# Design review: a nanobody against a CarD-family regulator

An asparagine on a helix near the target's C-terminus sat in the middle of this site, surrounded by aromatic side chains of the starting nanobody. The target was a CarD-family transcriptional regulator from Clostridium bornimense, possibly a single domain of it.

Target sequence: MYNKGDKIVFPNQGVGIIDDIEPREFQDTMQDYYDIHLVNSTLKLMLPCNRMEVSNARLVSDSQTLDKYLNNLDYFLDNGCHSTNIDSKQRIKDNKSKLSSGTLKDYFEVILELTHIQNDSKLNSSEKQILYNARKILVDEISLSKNLTTIEATSLLDNSLAGI

Starting nanobody: QVQLQESGGGLVQAGGSLRLSCAASGTSDGVVLSGWYRQAPGKQREWVAGIFSSGPTWYADFVKGRFTISRDNAKNTVFLQMNSLKPEDTAVYYCNRNYEGAPPENWPWGKGTQVTVSS

Folding the sequences together gives this model.
């Protein structure tokens, strides 16, 4: 259950803020709806509370939780994700599945893996788009959690990635 | 084109203090984040501390309040005050700057300054 003012990560969609909770009638049943705007977008969402409960949406992580990942990216290298010689079609499928789960860990894992592959100039255009979209969502999460501009949040993420 | 020069490293006993300086020649236009990394022998380089041009600071978990980053804009210099030093702080310390629109491979780095903490 979320409250007005809560900052939410919607996997693959973006980062948003709950503007209001309104009771609405649907099929003769009253239920609460979340009114949501996505940051850095004109997009607004209206979602019933039960739809949110079955979604992979989550609260924006606090600054300390983000720092645990940002300061410890080398733990993801020990998972062996980028050391495998997996076909690019399978890699795309696996990474899309991770991003759909929506966890902070999965976002960092995908971004780290694809950044390392891009550093070797080995990403295809589909994977470049996956990386771009995943980075945009994580940057928006960092920006909201740490009260940084998008440019500053991008610099913080890239600084952590460069340290590996 | 920007050149960075670290100074203030040296040998110190555990519990002691050092103040590192990173003087920059060239423009500060477009700087987003200035910071310090360190690298011990046989280990990967790790982030230590950063200061955004807008003011906020960021520290690695291992710092635990022992280090303080600051800057003097008039001297185009960034400092790292290191207190309560431990032998595990022994490393070469590097400064860098992240510029808006510049990819990480183009970020200027200093040559490093050795910090050695004896027990």
């Amino acid at each position: 259950m979320y409250n007005k003012g809560d900052k939410i990560v919607f996997p693959n969609q973006g980062v948003g803020i709950i503007d209001d909770i309104e009771p609405r009638e649907f099929q003769d049943t009253m239920q609460d709806y979340y009114d949501i705007h996505l940051v850095n977008s004109t997009l607004k969402l209206m979602l019933p509370c039960n739809r949110m409960e079955v979604s992979n949406a989550r609260l924006v992580s606090d600054s300390q939780t983000l720092d645990k990942y940002l300061n410890n990216l080398d733990y993801f290298l020990d998972n062996g994700c980028h050391s495998t010689n997996i076909d690019s079609k399978q890699r795309i499928k696996d990474n899309k599945s991770k991003l759909s789960s929506g966890t902070l860990k999965d976002y960092f894992e995908v971004i780290l893996e694809l950044t390392h592959i891009q550093n070797d100039s080995k990403l295809n255009s589909s994977e470049k788009q996956i990386l771009y979209n995943a980075r945009k969502i994580l940057v928006d999460e960092i920006s909201l959690s740490k009260n940084l501009t998008t440019i500053e949040a991008t610099s913080l993420l890239d600084n952590s990635l460069a340290g590996i | 084109q920007v050149q960075l020069q670290e100074s203030g490293g040296g040998l110190v006993q555990a519990g002691g203090s050092l103040r590192l300086s990173c003087a920059a020649s060239g423009t500060s236009d477009g700087v987003v984040l200035s910071g310090w990394y360190r690298q011990a022998p046989g280990k990967q380089r790790e982030w230590v501390a950063g200061i955004f041009s807008s003011g906020p600071t960021w520290y690695a978990d291992f710092v635990k309040g022992r280090f303080t980053i600051s800057r003097d804009n008039a001297k185009n210099t960034v400092f790292l005050q290191m207190n309560s030093l431990k032998p595990e702080d022994t490393a070469v310390y590097y400064c860098n700057r992240n510029y808006e629109g510049a990819p990480p491979e183009n970020w200027p780095w200093g040559k490093g300054t050795q910090v050695t903490v004896s027990s």

All structures and effects described here are a model's predictions, plausible but untested by experiment. Numbering is sequential along each chain, with no antibody scheme applied.

The asparagine, target N159, hydrogen-bonded to binder Y37 and touched binder L33, W47 and W107. On the same helix, target E152 and S155 bonded to binder S54 and N98. Binder W58 and D61 reached a second helix carrying D67, L70 and N71. Every substitution below was in the binder, and each mutant was built on and compared with the reference, the best design up to that point.

## CDR2 and the base of CDR3

The first mutant was P56Y, at a CDR2 proline with no stable target contact. It was predicted to be very harmful. The model could not place the binder with confidence, leaving no contacts to interpret.

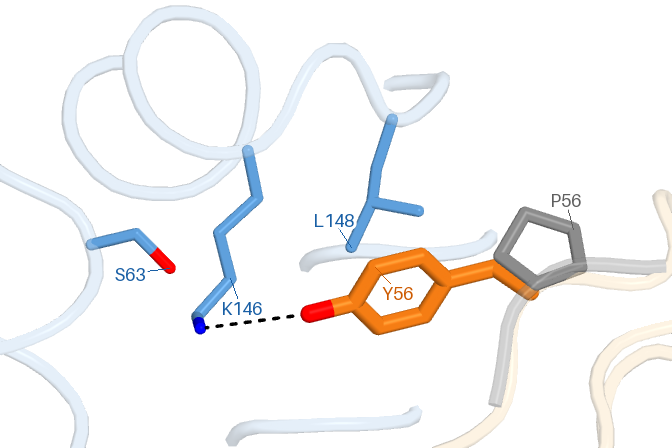
P56Y near target S63, K146 and L148, with the old side chain in gray, the new one in orange and target residues in blue. Here and below, any dashes link polar atoms that lie close in one sampled model; a bond that most other predictions lack is treated as absent in the text.

N96L/P103G changed two CDR3 residues: N96 grazed target N159, while P103 had no lasting contact. The pair was predicted to destabilize the complex severely. No reliable binding mode emerged, and the two effects could not be separated.

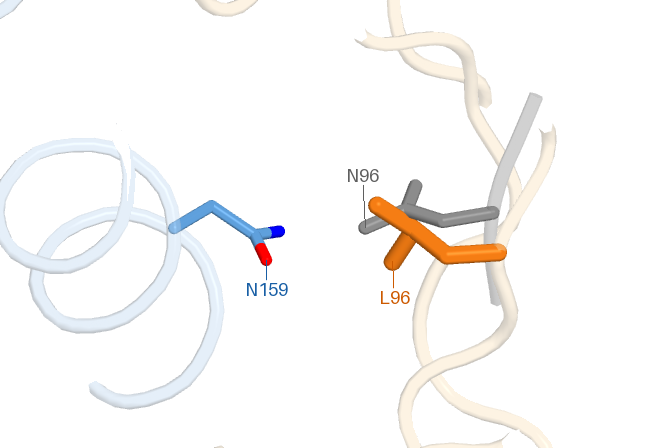
N96L beside target N159.

P56Y/N96L combined the substitutions at the free CDR2 proline and the asparagine that grazed target N159. Together they were predicted to be highly advantageous, and this mutant became the reference. Y56 hydrogen-bonded to target K146 and lay against K146 and L148, while L96 still only brushed N159. Binder S53 and the S54 backbone gained bonds to target E152, although L33, Y37 and F52 gave up some packing.

Tyrosine plausibly suited this spot because its ring can cover leucine and the lysine's hydrocarbon stem while its hydroxyl makes a polar contact. Since P56Y had failed alone, the gain apparently required both substitutions.

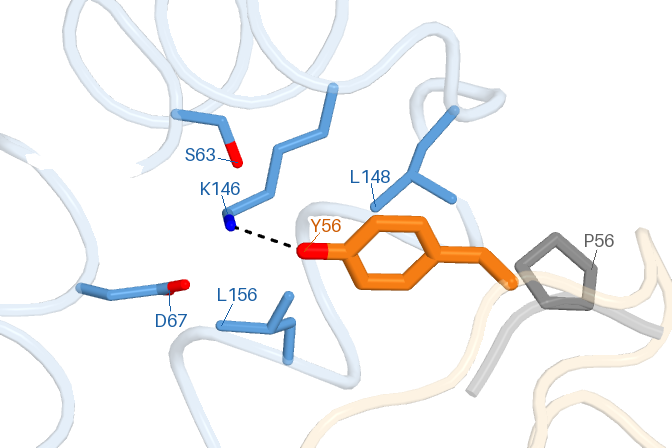
P56Y with target S63, D67, K146, L148 and L156.

## The aromatic contacts and surrounding loops

L33Y/W58Y/W107S altered a leucine that skimmed target S155 and N159, a tryptophan spanning both target helices, and another resting on D158 and N159. Severe damage was predicted, and the binder had no dependable placement. Shrinking both tryptophans may have removed too much contact surface, though no substitution was isolated.

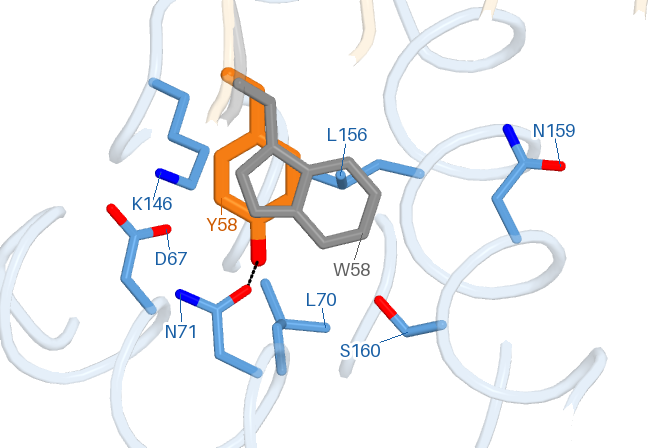
W58Y among target D67, L70, N71, K146, L156, N159 and S160.

L33F/Y56Q replaced the same lightly engaged leucine and the tyrosine on target K146 and L148. This mutant was predicted to be very harmful. F33 packed against N159 and Q56 still touched L148, but the bond and packing with K146 were gone. Glutamine may have been too short to stand in for tyrosine, although F33 could share the blame.

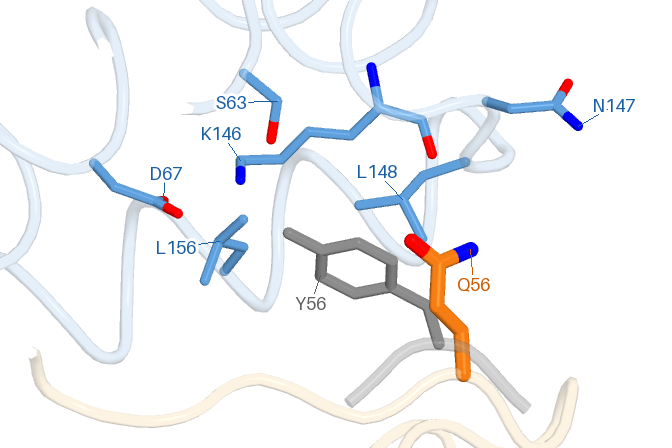
Y56Q with target S63, D67, K146, N147, L148 and L156.

D29L changed a CDR1 aspartate that had no steady hold on the target. It was predicted to destabilize the complex greatly. The binding mode became uncertain, for reasons the contacts did not reveal.

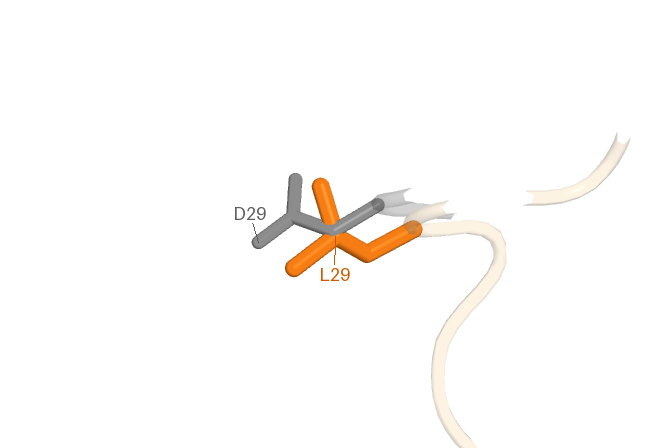
D29L, with no target residue close enough to show.

Y56H/W107E exchanged the tyrosine at target K146 and L148 and the tryptophan on D158 and N159. The prediction was heavily damaging, with no trustworthy arrangement of the two chains. Histidine has less reach than tyrosine, and glutamate would put a negative charge near D158, so either could have been responsible.

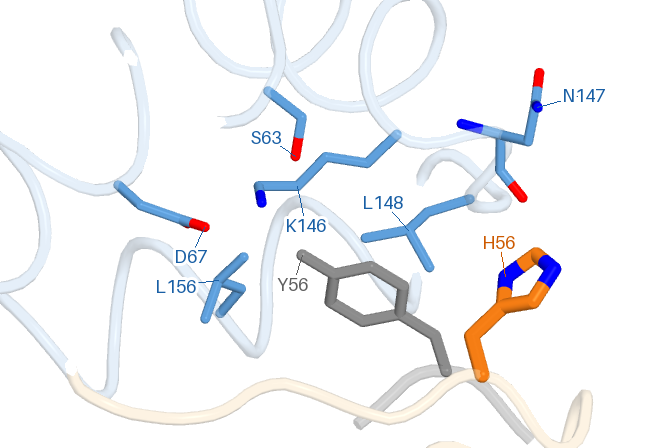
Y56H near target S63, D67, K146, N147, L148 and L156.

## CDR3 and the acidic helix face

N106D added a charge at a CDR3 position without persistent target contact. It was predicted to be very harmful. D106 likewise stayed off the target, while binder S53 lost its bond to target E152 and L33 regained packing on N159. Longer-range repulsion from this acidic face, or a change in loop shape, might have been the cause.

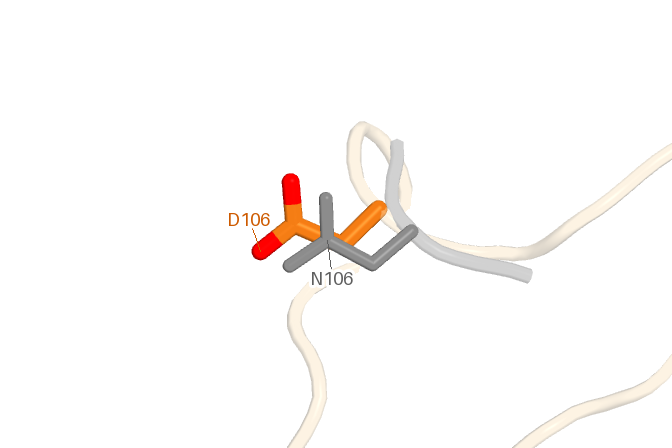
N106D, with no target residue within drawing range.

N98Y/E100V replaced an asparagine bonded to target S155 and N159 and a glutamate lying against I151. The model predicted a large destabilization and found no convincing pose. A bulky ring probably could not reproduce the compact amide's hydrogen bonds, but the part played by V100 remained unknown.

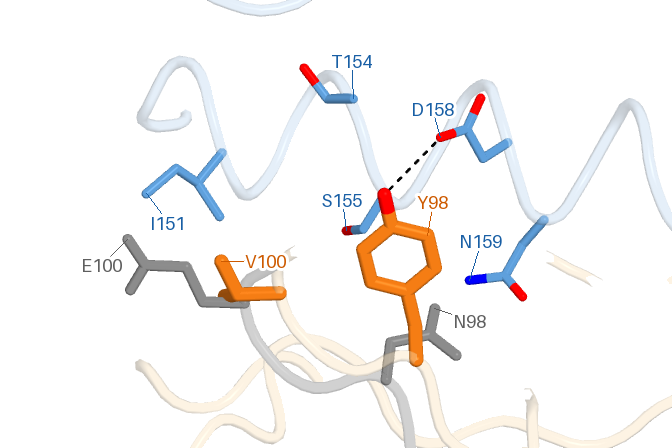
N98Y and E100V with target I151, T154, S155, D158 and N159.

E105S removed a charge from a CDR3 residue that made no regular contact. This was predicted to be helpful, and the mutant became the reference. S105 also made none, but the interface shifted. Binder W47 gained packing on target L156 and S160, and the D61 backbone bonded to N71, while W58 lost its bond to N71 and its packing on L70 and S160. Less negative charge near an acidic surface was one possible explanation.

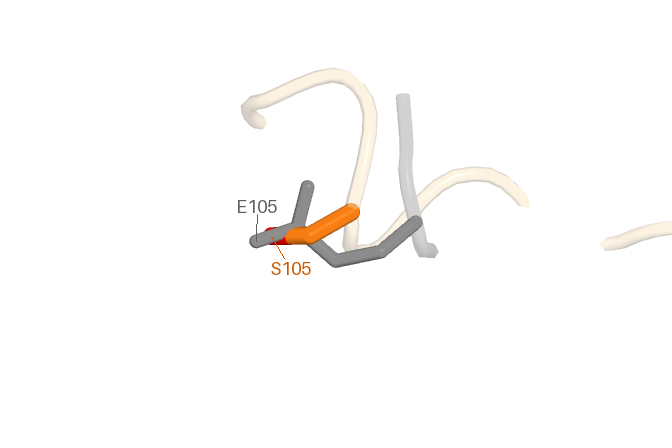
E105S, with no target residue near enough to draw.

## The K146 loop, E152 and neighbouring positions

Y56F deleted only the hydroxyl from the tyrosine that bonded to target K146 and packed against L148. Even so, it was predicted to be very damaging. F56 kept the L148 contact but lost the K146 bond, and a new bond from binder W58 to target D67 did not compensate. This was the cleanest evidence that the hydroxyl mattered.

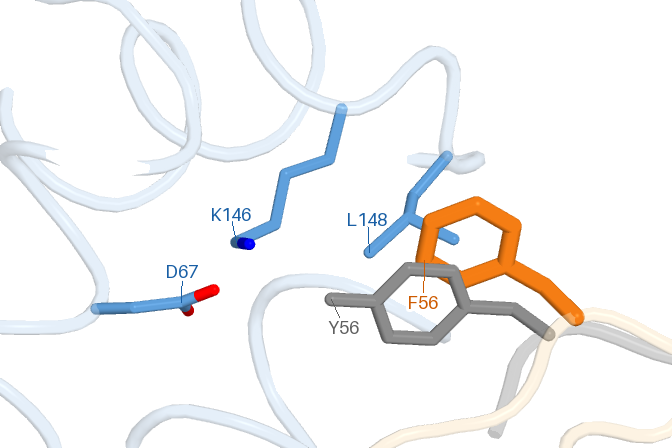
Y56F beside target D67, K146 and L148.

N106D was tried again, now next to S105, with N106 still clear of the target. It was predicted to be harmful, though less so than before. D106 made no contact, the target-facing W47 lost packing as W58 recovered it, and binder S53 again lost its bond to target E152. The repeat suggested an indirect effect on CDR2's grip.

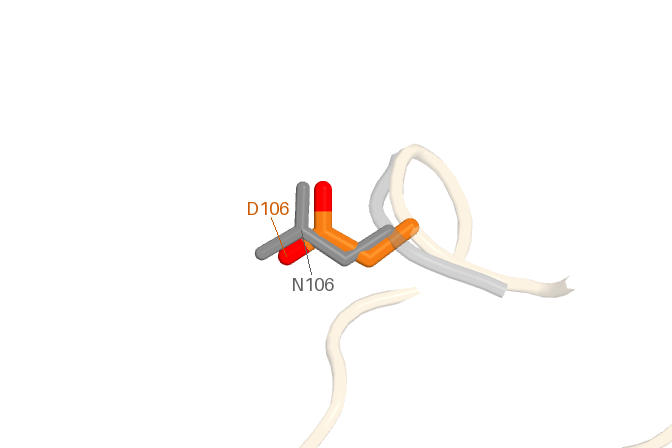
N106D, with no target residue close enough to appear.

G30N/Y56N/L96N changed a non-contacting CDR1 glycine, the tyrosine bonded to target K146, and the leucine grazing N159. A major destabilization was predicted, and the binder's position was unresolved. Giving up both Y56 and L96, which had helped as a pair, was a likely cause, with the effect of N30 unknown.

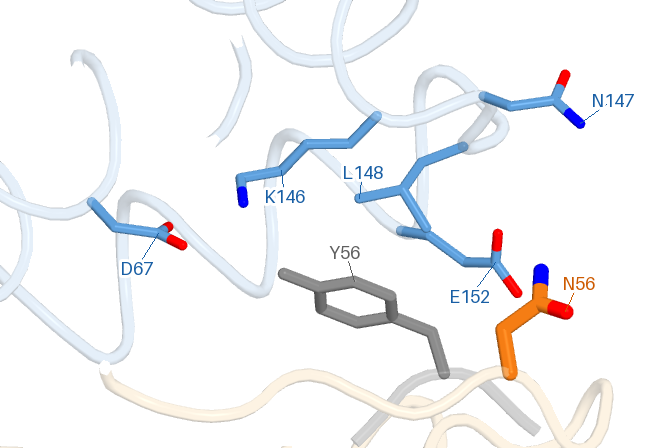
Y56N near target D67, K146, N147, L148 and E152.

Y56P/S105E/N106D restored proline in place of the tyrosine on target K146 and L148, and made two non-contacting CDR3 residues acidic. It was predicted to be strongly damaging. P56 touched L148 but could not bond to K146, binder S53 lost its bond to target E152, and F52 moved from L156 to L148. All three substitutions ran against earlier trends, so none could be singled out.

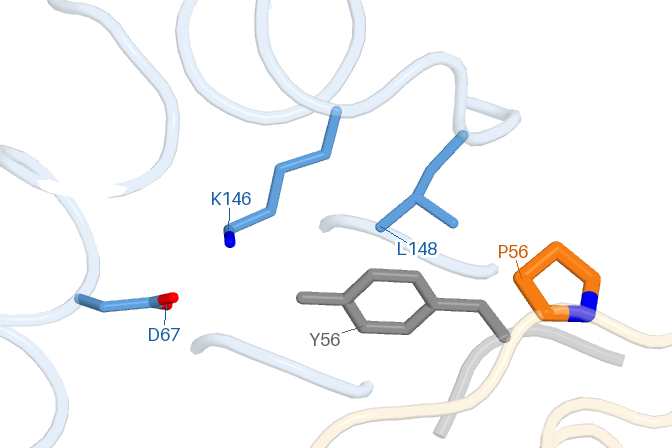
Y56P with target D67, K146 and L148.

S53Y/S54Y/N98D replaced both serines bonded to target E152 and the asparagine bonded to S155 and N159. The set was predicted to be very harmful, and no credible complex formed in the model. The rings may have crowded a turn that held the carboxylate closely, while D98 gave up a hydrogen-bond donor and added negative charge.

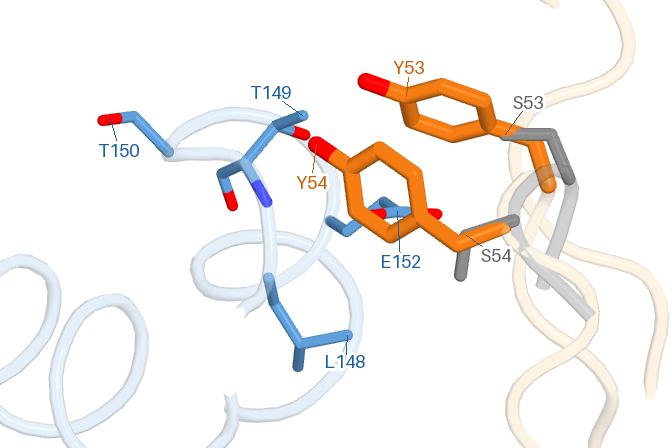
S53Y and S54Y laid onto the earlier design's pose, with target L148, T149, T150 and E152.

## The outer parts of CDR1 and CDR3

P103G, now on its own, replaced a proline with no stable contact. It was predicted to be harmless, with no real gain, and the reference was kept. G103 also stayed clear of the target, suggesting that proline's rigidity was dispensable in this background.

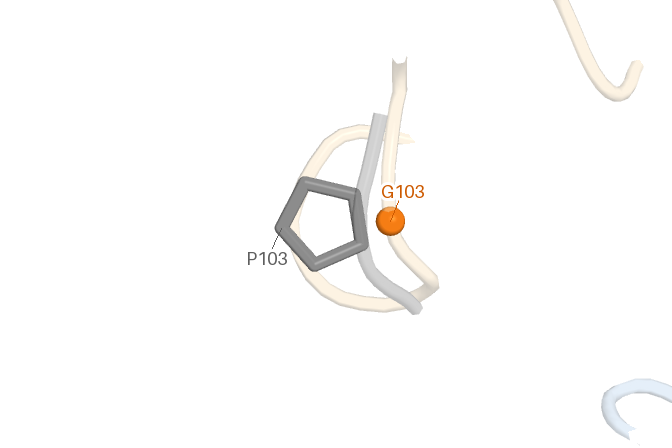
P103G, with no target residue near enough to show.

D29L/A102V/P103G changed three loop residues, none in steady contact with the target. The combination was predicted to stabilize the complex and became the reference. The new residues made no steady contacts either. Binder W58 gained packing on target L70 and N159 and a bond to N71, while W47 left L156 and S160 and the D61 backbone lost its N71 bond. Altered loop conformations may have reseated the binder, but the contacts did not explain the benefit. D29L had been damaging alone in an earlier reference, and A102V was never isolated.

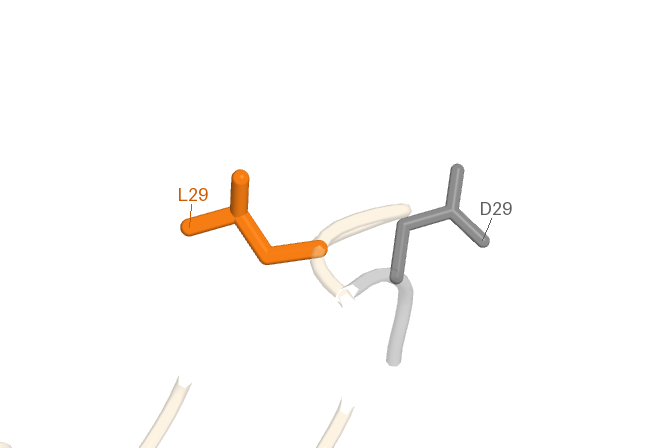
D29L, with no target residue in drawing range.

## What this target wants from a binder

The best design was that last mutant, carrying D29L/P56Y/N96L/A102V/P103G/E105S. It was predicted to be far more favorable than the start, with a confidently modelled interface.

Final nanobody: QVQLQESGGGLVQAGGSLRLSCAASGTSLGVVLSGWYRQAPGKQREWVAGIFSSGYTWYADFVKGRFTISRDNAKNTVFLQMNSLKPEDTAVYYCLRNYEGVGPSNWPWGKGTQVTVSS

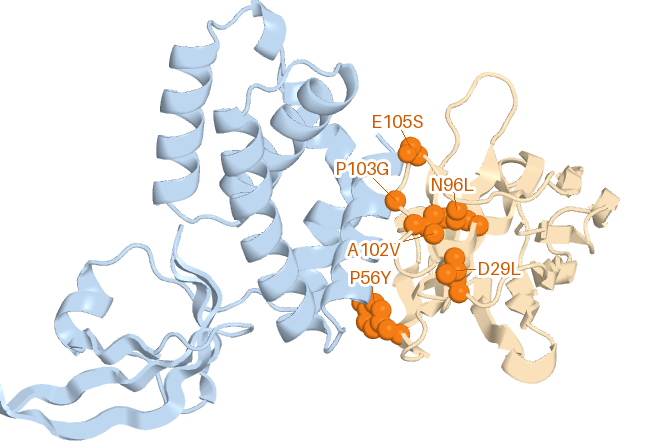
The final complex, with the target in pale blue, the binder in pale orange and side chains that differ from the start as orange spheres.

The predictions favored tyrosine at binder position 56, introduced together with L96, with its ring on target L148 and its hydroxyl at K146. They favored keeping small polar residues at binder 53 and 54 for target E152, and a neutral amide at 98 for S155 and N159. Large aromatics suited the helical surface, with binder W58 bridging target L70 and N71 to L156, N159 and S160, and W107 covering D158, N159 and A162. These five positions were only changed in combinations, so their individual requirements were less certain. Binder Y37 and W47 at target N159, F52 along the same helix, and D61 at N71 and N72 also carried the interface but were never varied.

The predictions argued against losing the hydroxyl at binder 56, placing acidic residues at 105 or 106, and probably adding bulk beside target E152. They also cautioned against treating non-contacting loop positions as free to change, since their effects could be large and could depend on the rest of the sequence.